Design review of a minibinder against a Pseudoxanthomonas lysozyme inhibitor LprI family protein

Target, the LprI family protein or possibly one domain of it: MEELSARSRIPTSELRQLLDDCERTQRSMNICAFRNFVAWDLELDAALKAKRESASLQCRADLDRAHAAWEAERDRACYEETEVDAGGSMRPMLISGCKTDLTRARLVFVGKMDACP

Starting binder: MKSAKEILKKFIEKYHEAELERNPRFREYFLRKGKMINAVEKIEIDPDDPNTVYFKNKDGEILAILKLNEKKKEILKELLK

Here is the predicted structure of the unmutated complex.
Amino acid sequence: MEELSARSRIPTSELRQLLDDCERTQRSMNICAFRNFVAWDLELDAALKAKRESASLQCRADLDRAHAAWEAERDRACYEETEVDAGGSMRPMLISGCKTDLTRARLVFVGKMDACP
Amino acid sequence: MKSAKEILKKFIEKYHEAELERNPRFREYFLRKGKMINAVEKIEIDPDDPNTVYFKNKDGEILAILKLNEKKKEILKELLK
Repeated sequence: MEELSARSRIPTSELRQLLDDCERTQRSMNICAFRNFVAWDLELDAALKAKRESASLQCRADLDRAHAAWEAERDRACYEETEVDAGGSMRPMLISGCKTDLTRARLVFVGKMDACP
Repeated sequence: MKSAKEILKKFIEKYHEAELERNPRFREYFLRKGKMINAVEKIEIDPDDPNTVYFKNKDGEILAILKLNEKKKEILKELLK
């Protein structure tokens, strides 16, 4: 809840109301989709932390740079994919779904990644 | 004359026709919207922005917001015939 509140900038009391019924309003759907994305993003963060802990200083810098580049590309691609719904209240939900798909795929990739020396 | 909920449903179906055909995640989202769509009772245009449309339940709660462009206006015109 605290992480979701920090990322969304929505107070926890309001988040509890929105998350009570993910199908009530488009805003509820948006927040529930965002929660799902955040959960997978935290899983990815944990997987990267594990790889980072077994890595040399140079490898950690490379991992950080590759992750930042991947995040930027994820965000760009998901904004591009959802441009058809620009201005609509549904777009945040679609962005979160897109990011979830890409984050889950990246998690698989990170899990198979060799820890560089 | 189509009801407000039918207008919202048909609008999404027409505007996102390609996504409904190609994208299983979008189809799932659209199916999940059924409860919200069925609660729609009113369509209101923002008095300060003629390109913003609100879909509301019977109590006036905003369920969805549509920001119009020319393509969206064309689709809405057809649905309101």

Every structure and every effect on binding described here came from computation, not experiment.

Mutant 1. K35->R was likely a wash for predicted binding. On the binder's second helix, K35 had formed a salt bridge with target D21 and rested against target E23. Arginine kept the bridge without the E23 contact, so either positive side chain seemed acceptable. The starting binder remained the parent sequence, the best design so far.

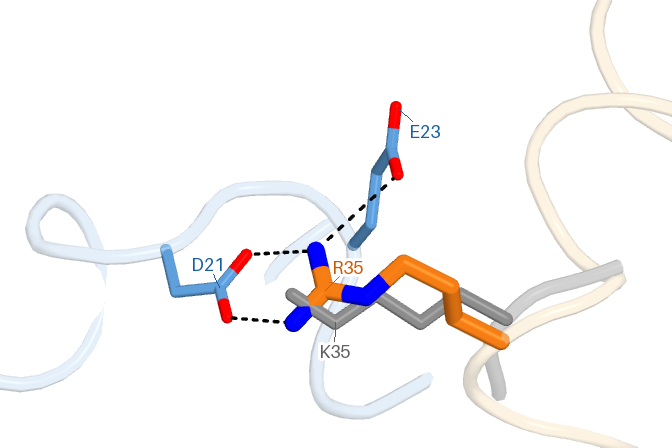
K35->R beside target D21 and E23, with the old side chain gray, the new one orange and target residues blue. Each close-up shows one of several predicted models, with close polar atoms joined by dashes; a bond that most other predictions lack is treated as absent in the text.

Mutant 2. The Y29->V + K67->Q mutant probably bound worse, according to the prediction, and was dropped. Y29, on helix 2, had lain against target M93 and L94, and K67, on strand 3, against target G87. The mutant could not be placed reliably on the target. Valine may have been too short to cover that hydrophobic patch, but the swaps were not tested separately.

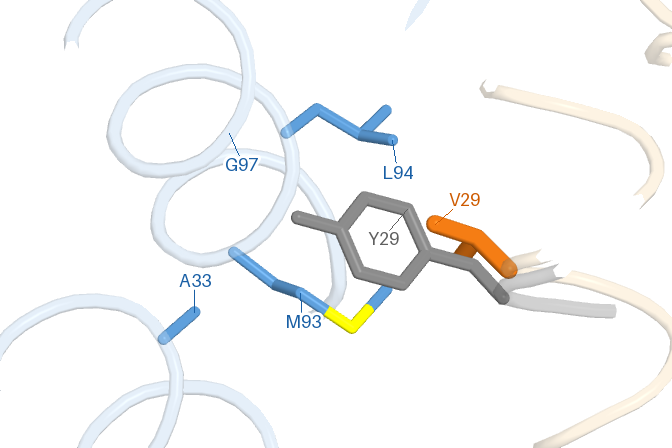
Y29->V with target A33, M93, L94 and G97.

Mutant 3. With Y29->A + M36->R, the binder was predicted to grip far worse, and the parent sequence stood. Alanine removed the aromatic ring, while arginine put a charge where M36, also on helix 2, had nestled against target R24, T25 and M29. Lost packing and repulsion from target R24 were both plausible causes, though the modeled complex was too uncertain to show either.

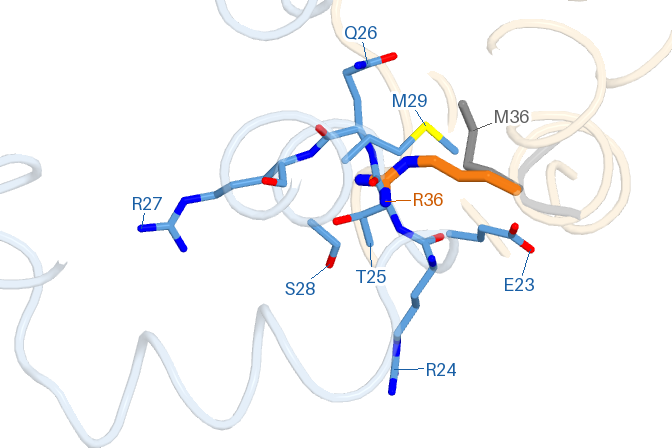
M36->R, laid onto the parent sequence's pose, with target E23 through M29.

Mutant 4. Modeled next was A64->H + I65->T, which appeared to enhance binding greatly. On strand 3, A64 had only grazed target Q26 and S89, whereas histidine hydrogen-bonded to Q26 and reached target M90. Threonine preserved the backbone hydrogen bonding between position 65 and target S89. Binder Y29 and L63 also gained contacts with target G97 and T25, respectively. The contacts suggested that histidine filled an underused space, although neither swap was isolated. Both entered the parent sequence.

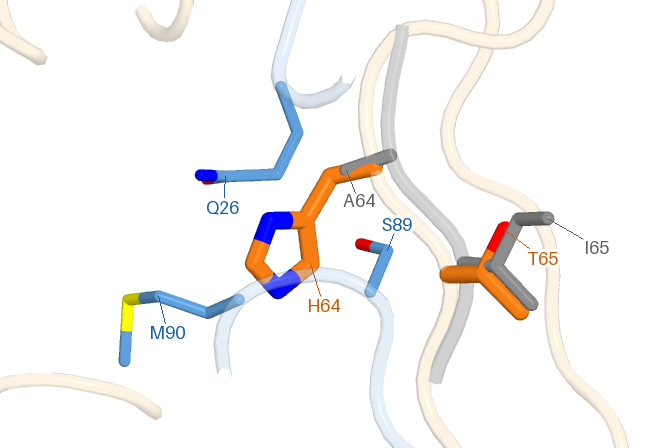
A64->H + I65->T with target Q26, S89 and M90.

Mutant 5. When E61->Q + K72->L was compared with the new parent sequence, its computed binding was judged far worse, and it was discarded. Loop residue E61 lost its salt bridge to target R24, and K72, on helix 3, lost its bridge to target D85, leaving a leucine that only brushed target G87. Packing against target V84, M90 and D101 also thinned. Removing the charge pairs probably mattered, in unknown shares.

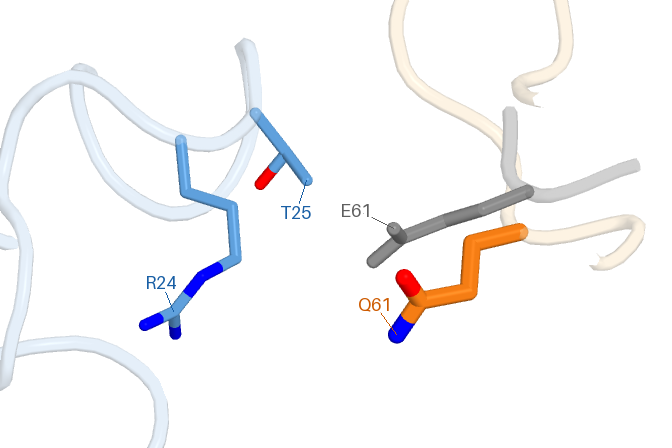
E61->Q with target R24 and T25.

Mutant 6. The verdict on E19->K was essentially unchanged predicted binding, so it was not kept. E19, on helix 1, had made no lasting contact, and lysine formed a salt bridge with target D85. Meanwhile, binder H16 traded packing for a hydrogen bond to D85, and binder Y15 stopped packing against target V84. The new bridge may have added little because binder K72 already paired with that aspartate.

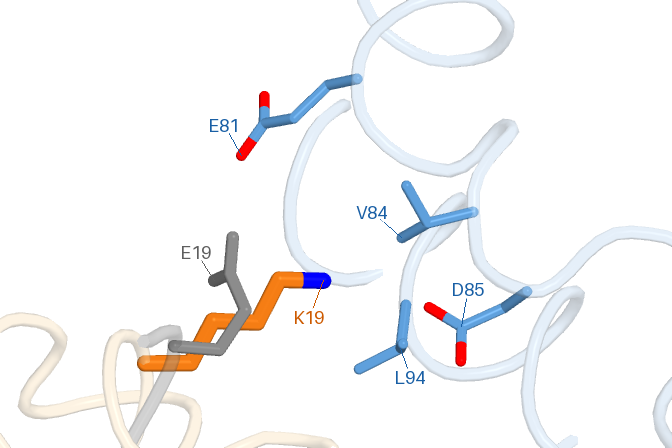
E19->K with target E81, V84, D85 and L94.

Mutant 7. R25->I was likely a large setback for modeled binding and was rejected. From helix 2, R25 had formed salt bridges with target E81 and D101 while lying along target G97, C98 and D101. Isoleucine retained only the packing against D101. This acidic site seemed to need arginine's reach and charge, which a short, branched hydrocarbon could not supply.

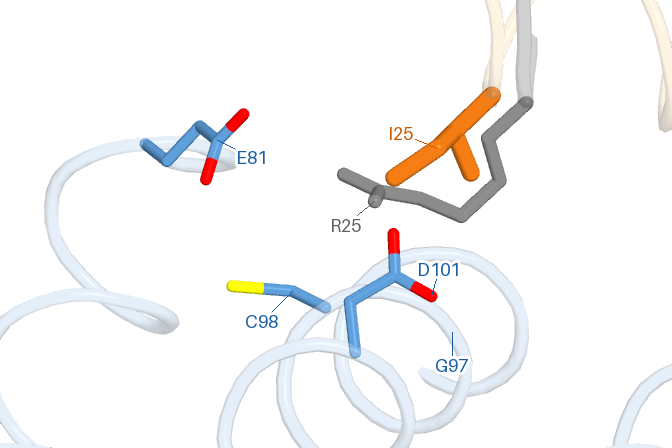
R25->I with target E81, G97, C98 and D101.

Mutant 8. The R25->A + K67->Y mutant was expected to bind far worse, and neither swap was retained. Alanine gave up all of the arginine's target contacts, while tyrosine sat against target G87 as lysine had. Given mutant 7, losing R25 was the likelier cause.

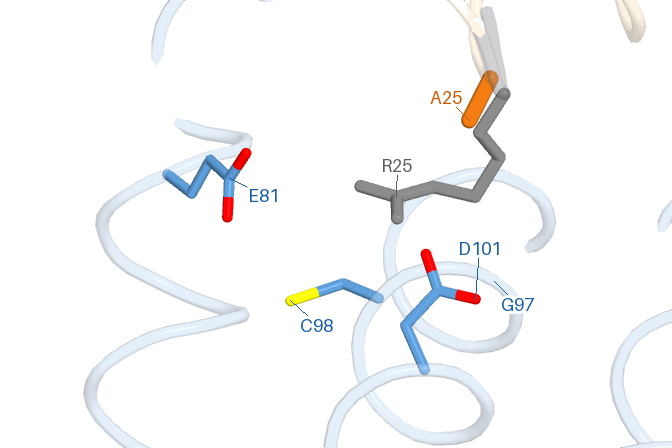
R25->A with target E81, G97, C98 and D101.

Mutant 9. With R32->A, the binder's predicted grip was about the same, and the parent sequence stayed. R32, on helix 2, had only skimmed target E23 and M29, and alanine settled against E23. The long side chain seemed dispensable, even though binder R25 lost its bridge to target E81 in this model.

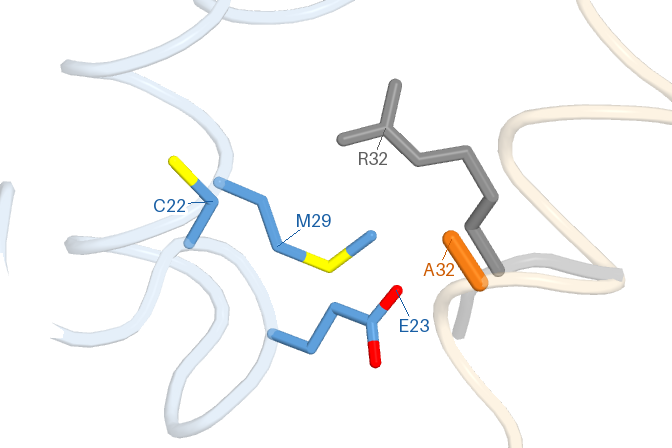
R32->A with target C22, E23 and M29.

Mutant 10. In the model, Y15->V + A39->S appeared to enhance binding, and both swaps were carried forward. Y15, on helix 1, had leaned on target V84 and hydrogen-bonded to its backbone, whereas valine hardly reached it. Position 39, on helix 2, had no stable target contact before or after. Binder K72 now hydrogen-bonded to the V84 backbone, and binder H16 exchanged packing for a hydrogen bond with target D85. Removing the ring may have let these neighbors settle, but the swapped residues' own contacts did not explain the gain.

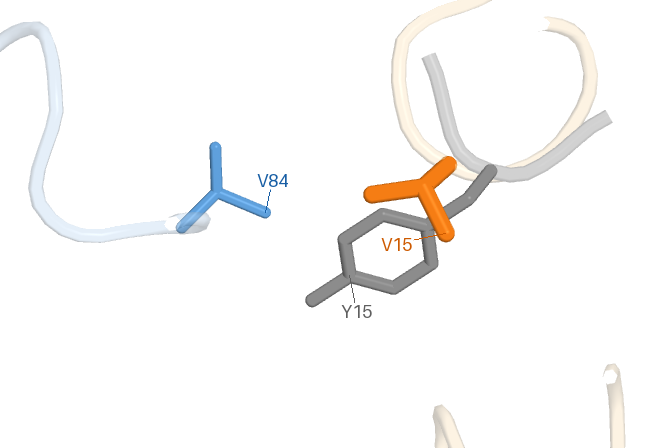
Y15->V with target V84.

Mutant 11. Set against the updated parent sequence, K67->E was judged worse in predicted binding and was left out. Glutamate still touched target G87 and added a backbone hydrogen bond to it, but binder H64 lost its hydrogen bond to target Q26. The contacts gave no clear explanation, though extra negative charge near an acidic target surface may have been unfavorable.

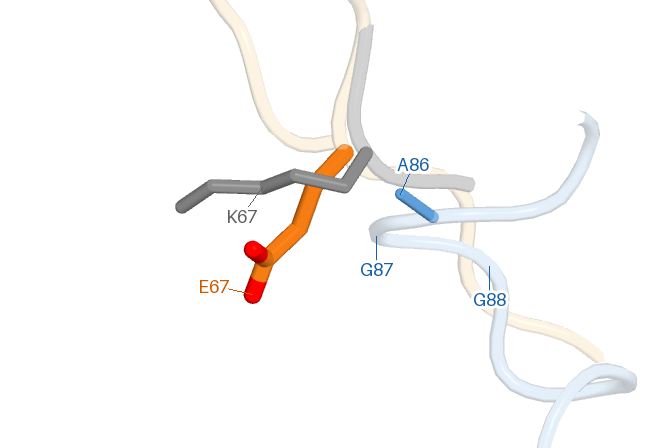
K67->E with target A86, G87 and G88.

Mutant 12. The computed verdict on K35->E was roughly unchanged binding, and lysine stayed. Reversing the charge removed the salt bridge to target D21 and left only a glancing contact with target E23, suggesting that the bridge contributed little. The bond from binder H64 to target Q26 vanished here too, so its loss alone was unlikely to explain mutant 11.

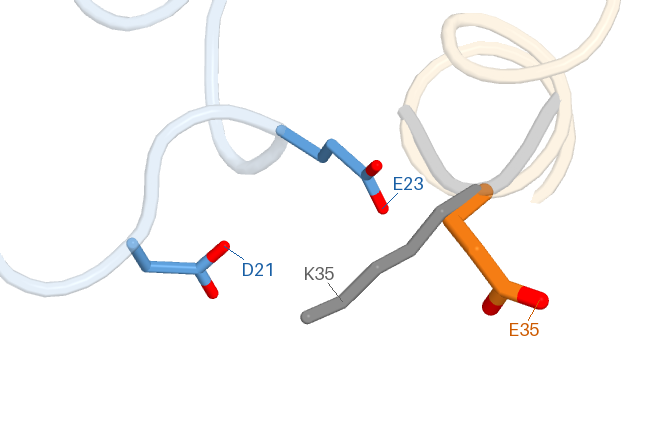
K35->E with target D21 and E23.

Mutant 13. R32->E was likely a setback, by prediction, and was not adopted. Glutamate lost the arginine's faint contacts with target E23 and M29. Binder R25 let go of target E81 and G97, while binder R22 picked up E81. Since alanine had been tolerated, the cost probably came from adding a negative charge, perhaps through longer-range repulsion from target E23.

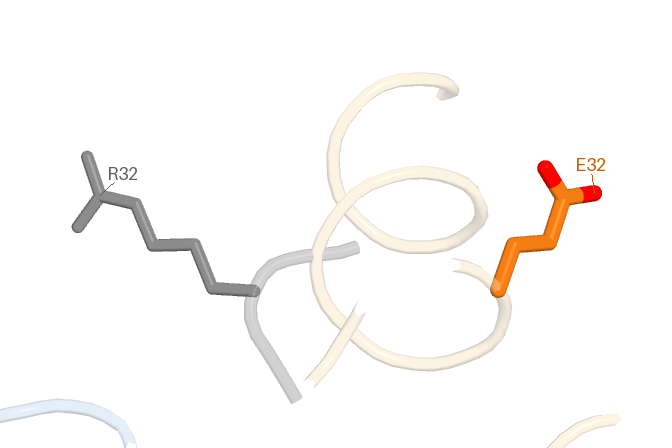
R32->E, with the old binder laid onto the new pose and no target residue near enough to draw.

Mutant 14. With E61->T, the binder was modeled to grip about as well as before, and the parent sequence was kept. Threonine gave up the salt bridge to target R24 and scarcely met target T25. That bridge therefore looked expendable, which shifted suspicion in mutant 5 toward K72->L without proving the case.

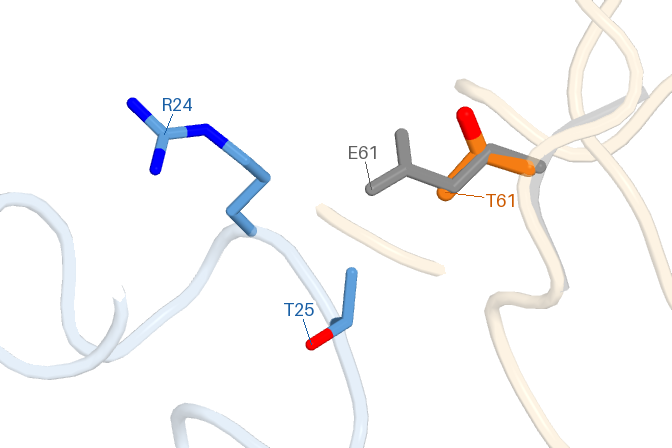
E61->T with target R24 and T25.

Mutant 15. The pair modeled here, L63->Y + K67->L, appeared to impair binding severely and was set aside. On strand 3, L63 had fitted against target T25 and paired backbone to backbone with target Q26, while K67 had touched target G87. No dependable binding arrangement emerged. Tyrosine may have crowded the backbone pairing, but K67->L could also have been responsible.

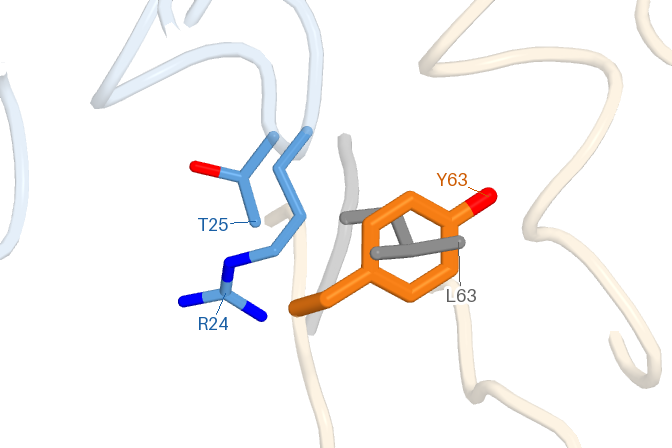
L63->Y, laid onto the parent sequence's pose, with target R24 and T25.

Mutant 16. R25->A + R32->H was weighed against the parent sequence, and its predicted binding was judged far worse. Histidine brushed target E23 and M29 much as R32 had, but A25 lost both salt bridges and only just reached target D101. The loss of R25 was again the probable cause, and neither swap was kept.

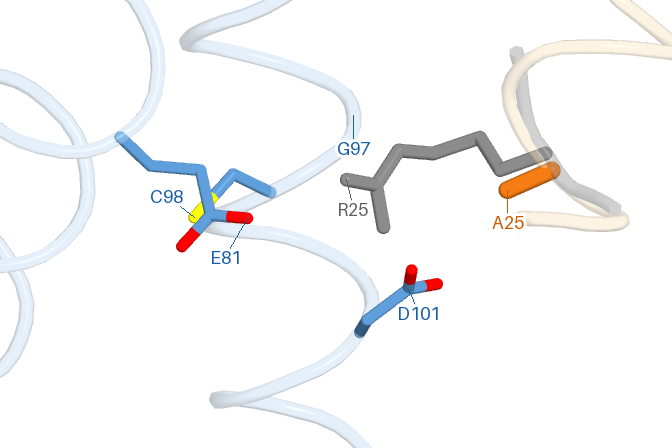
R25->A with target E81, G97, C98 and D101.

Mutant 17. The verdict on K33->M was improved predicted binding, and the swap joined the parent sequence. K33, on helix 2, had hydrogen-bonded to target Q26 while lying against target M29 and M90. Methionine surrendered that bond but kept both nonpolar contacts, plausibly avoiding the cost of burying a charge beside them. Binder H64 also gained packing against Q26, and binder M36 formed a backbone hydrogen bond with target E23.

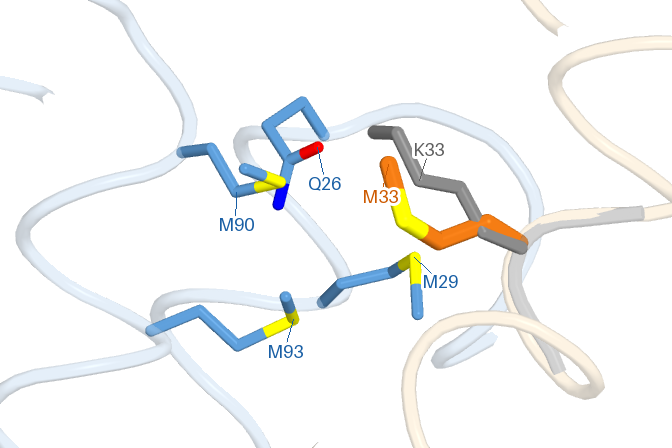
K33->M with target Q26, M29, M90 and M93.

The best design overall carried Y15->V + K33->M + A39->S + A64->H + I65->T. It was predicted to bind far better than the starting binder, and its interface was modeled with confidence.

Final binder: MKSAKEILKKFIEKVHEAELERNPRFREYFLRMGKMINSVEKIEIDPDDPNTVYFKNKDGEILHTLKLNEKKKEILKELLK

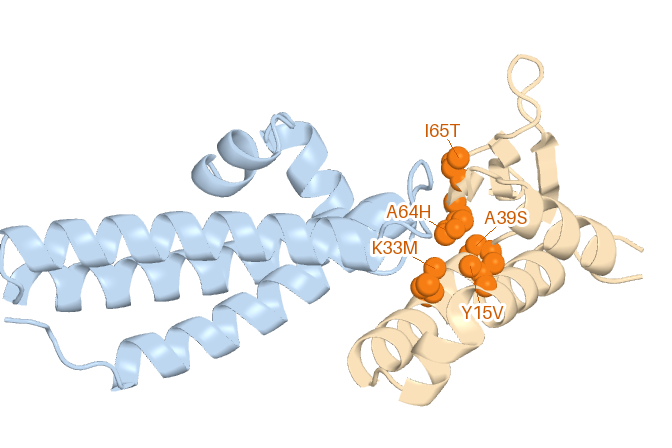
The whole final complex, with the target pale blue, the binder pale orange and side chains that differ from the start as orange spheres.

The predictions favored a binder with arginine at position 25, facing target E81 and D101, and every mutant without it fared far worse. They also favored hydrophobic cover for target M29, M90, M93 and L94. This came from methionine at binder position 33 and aromatic rings at 26 and 29, although F26 was never varied and Y29 was shortened only alongside other swaps. On strand 3, the preferred arrangement had binder L63 and T65 pairing with the backbone of target Q26 and S89, and histidine between them reaching target Q26 and M90. Near target V84 and D85, the best design used binder K72 and H16 as hydrogen-bond partners, with the smaller V15 favored in combination with S39.

Salt bridges from binder positions 19, 35 and 61 made little predicted difference. Beyond replacing R25, the predictions argued against glutamate at binder positions 32 and 67 and, on the weaker evidence of paired swaps, against a small residue at 29, arginine at 36, tyrosine at 63 and leucine at 72.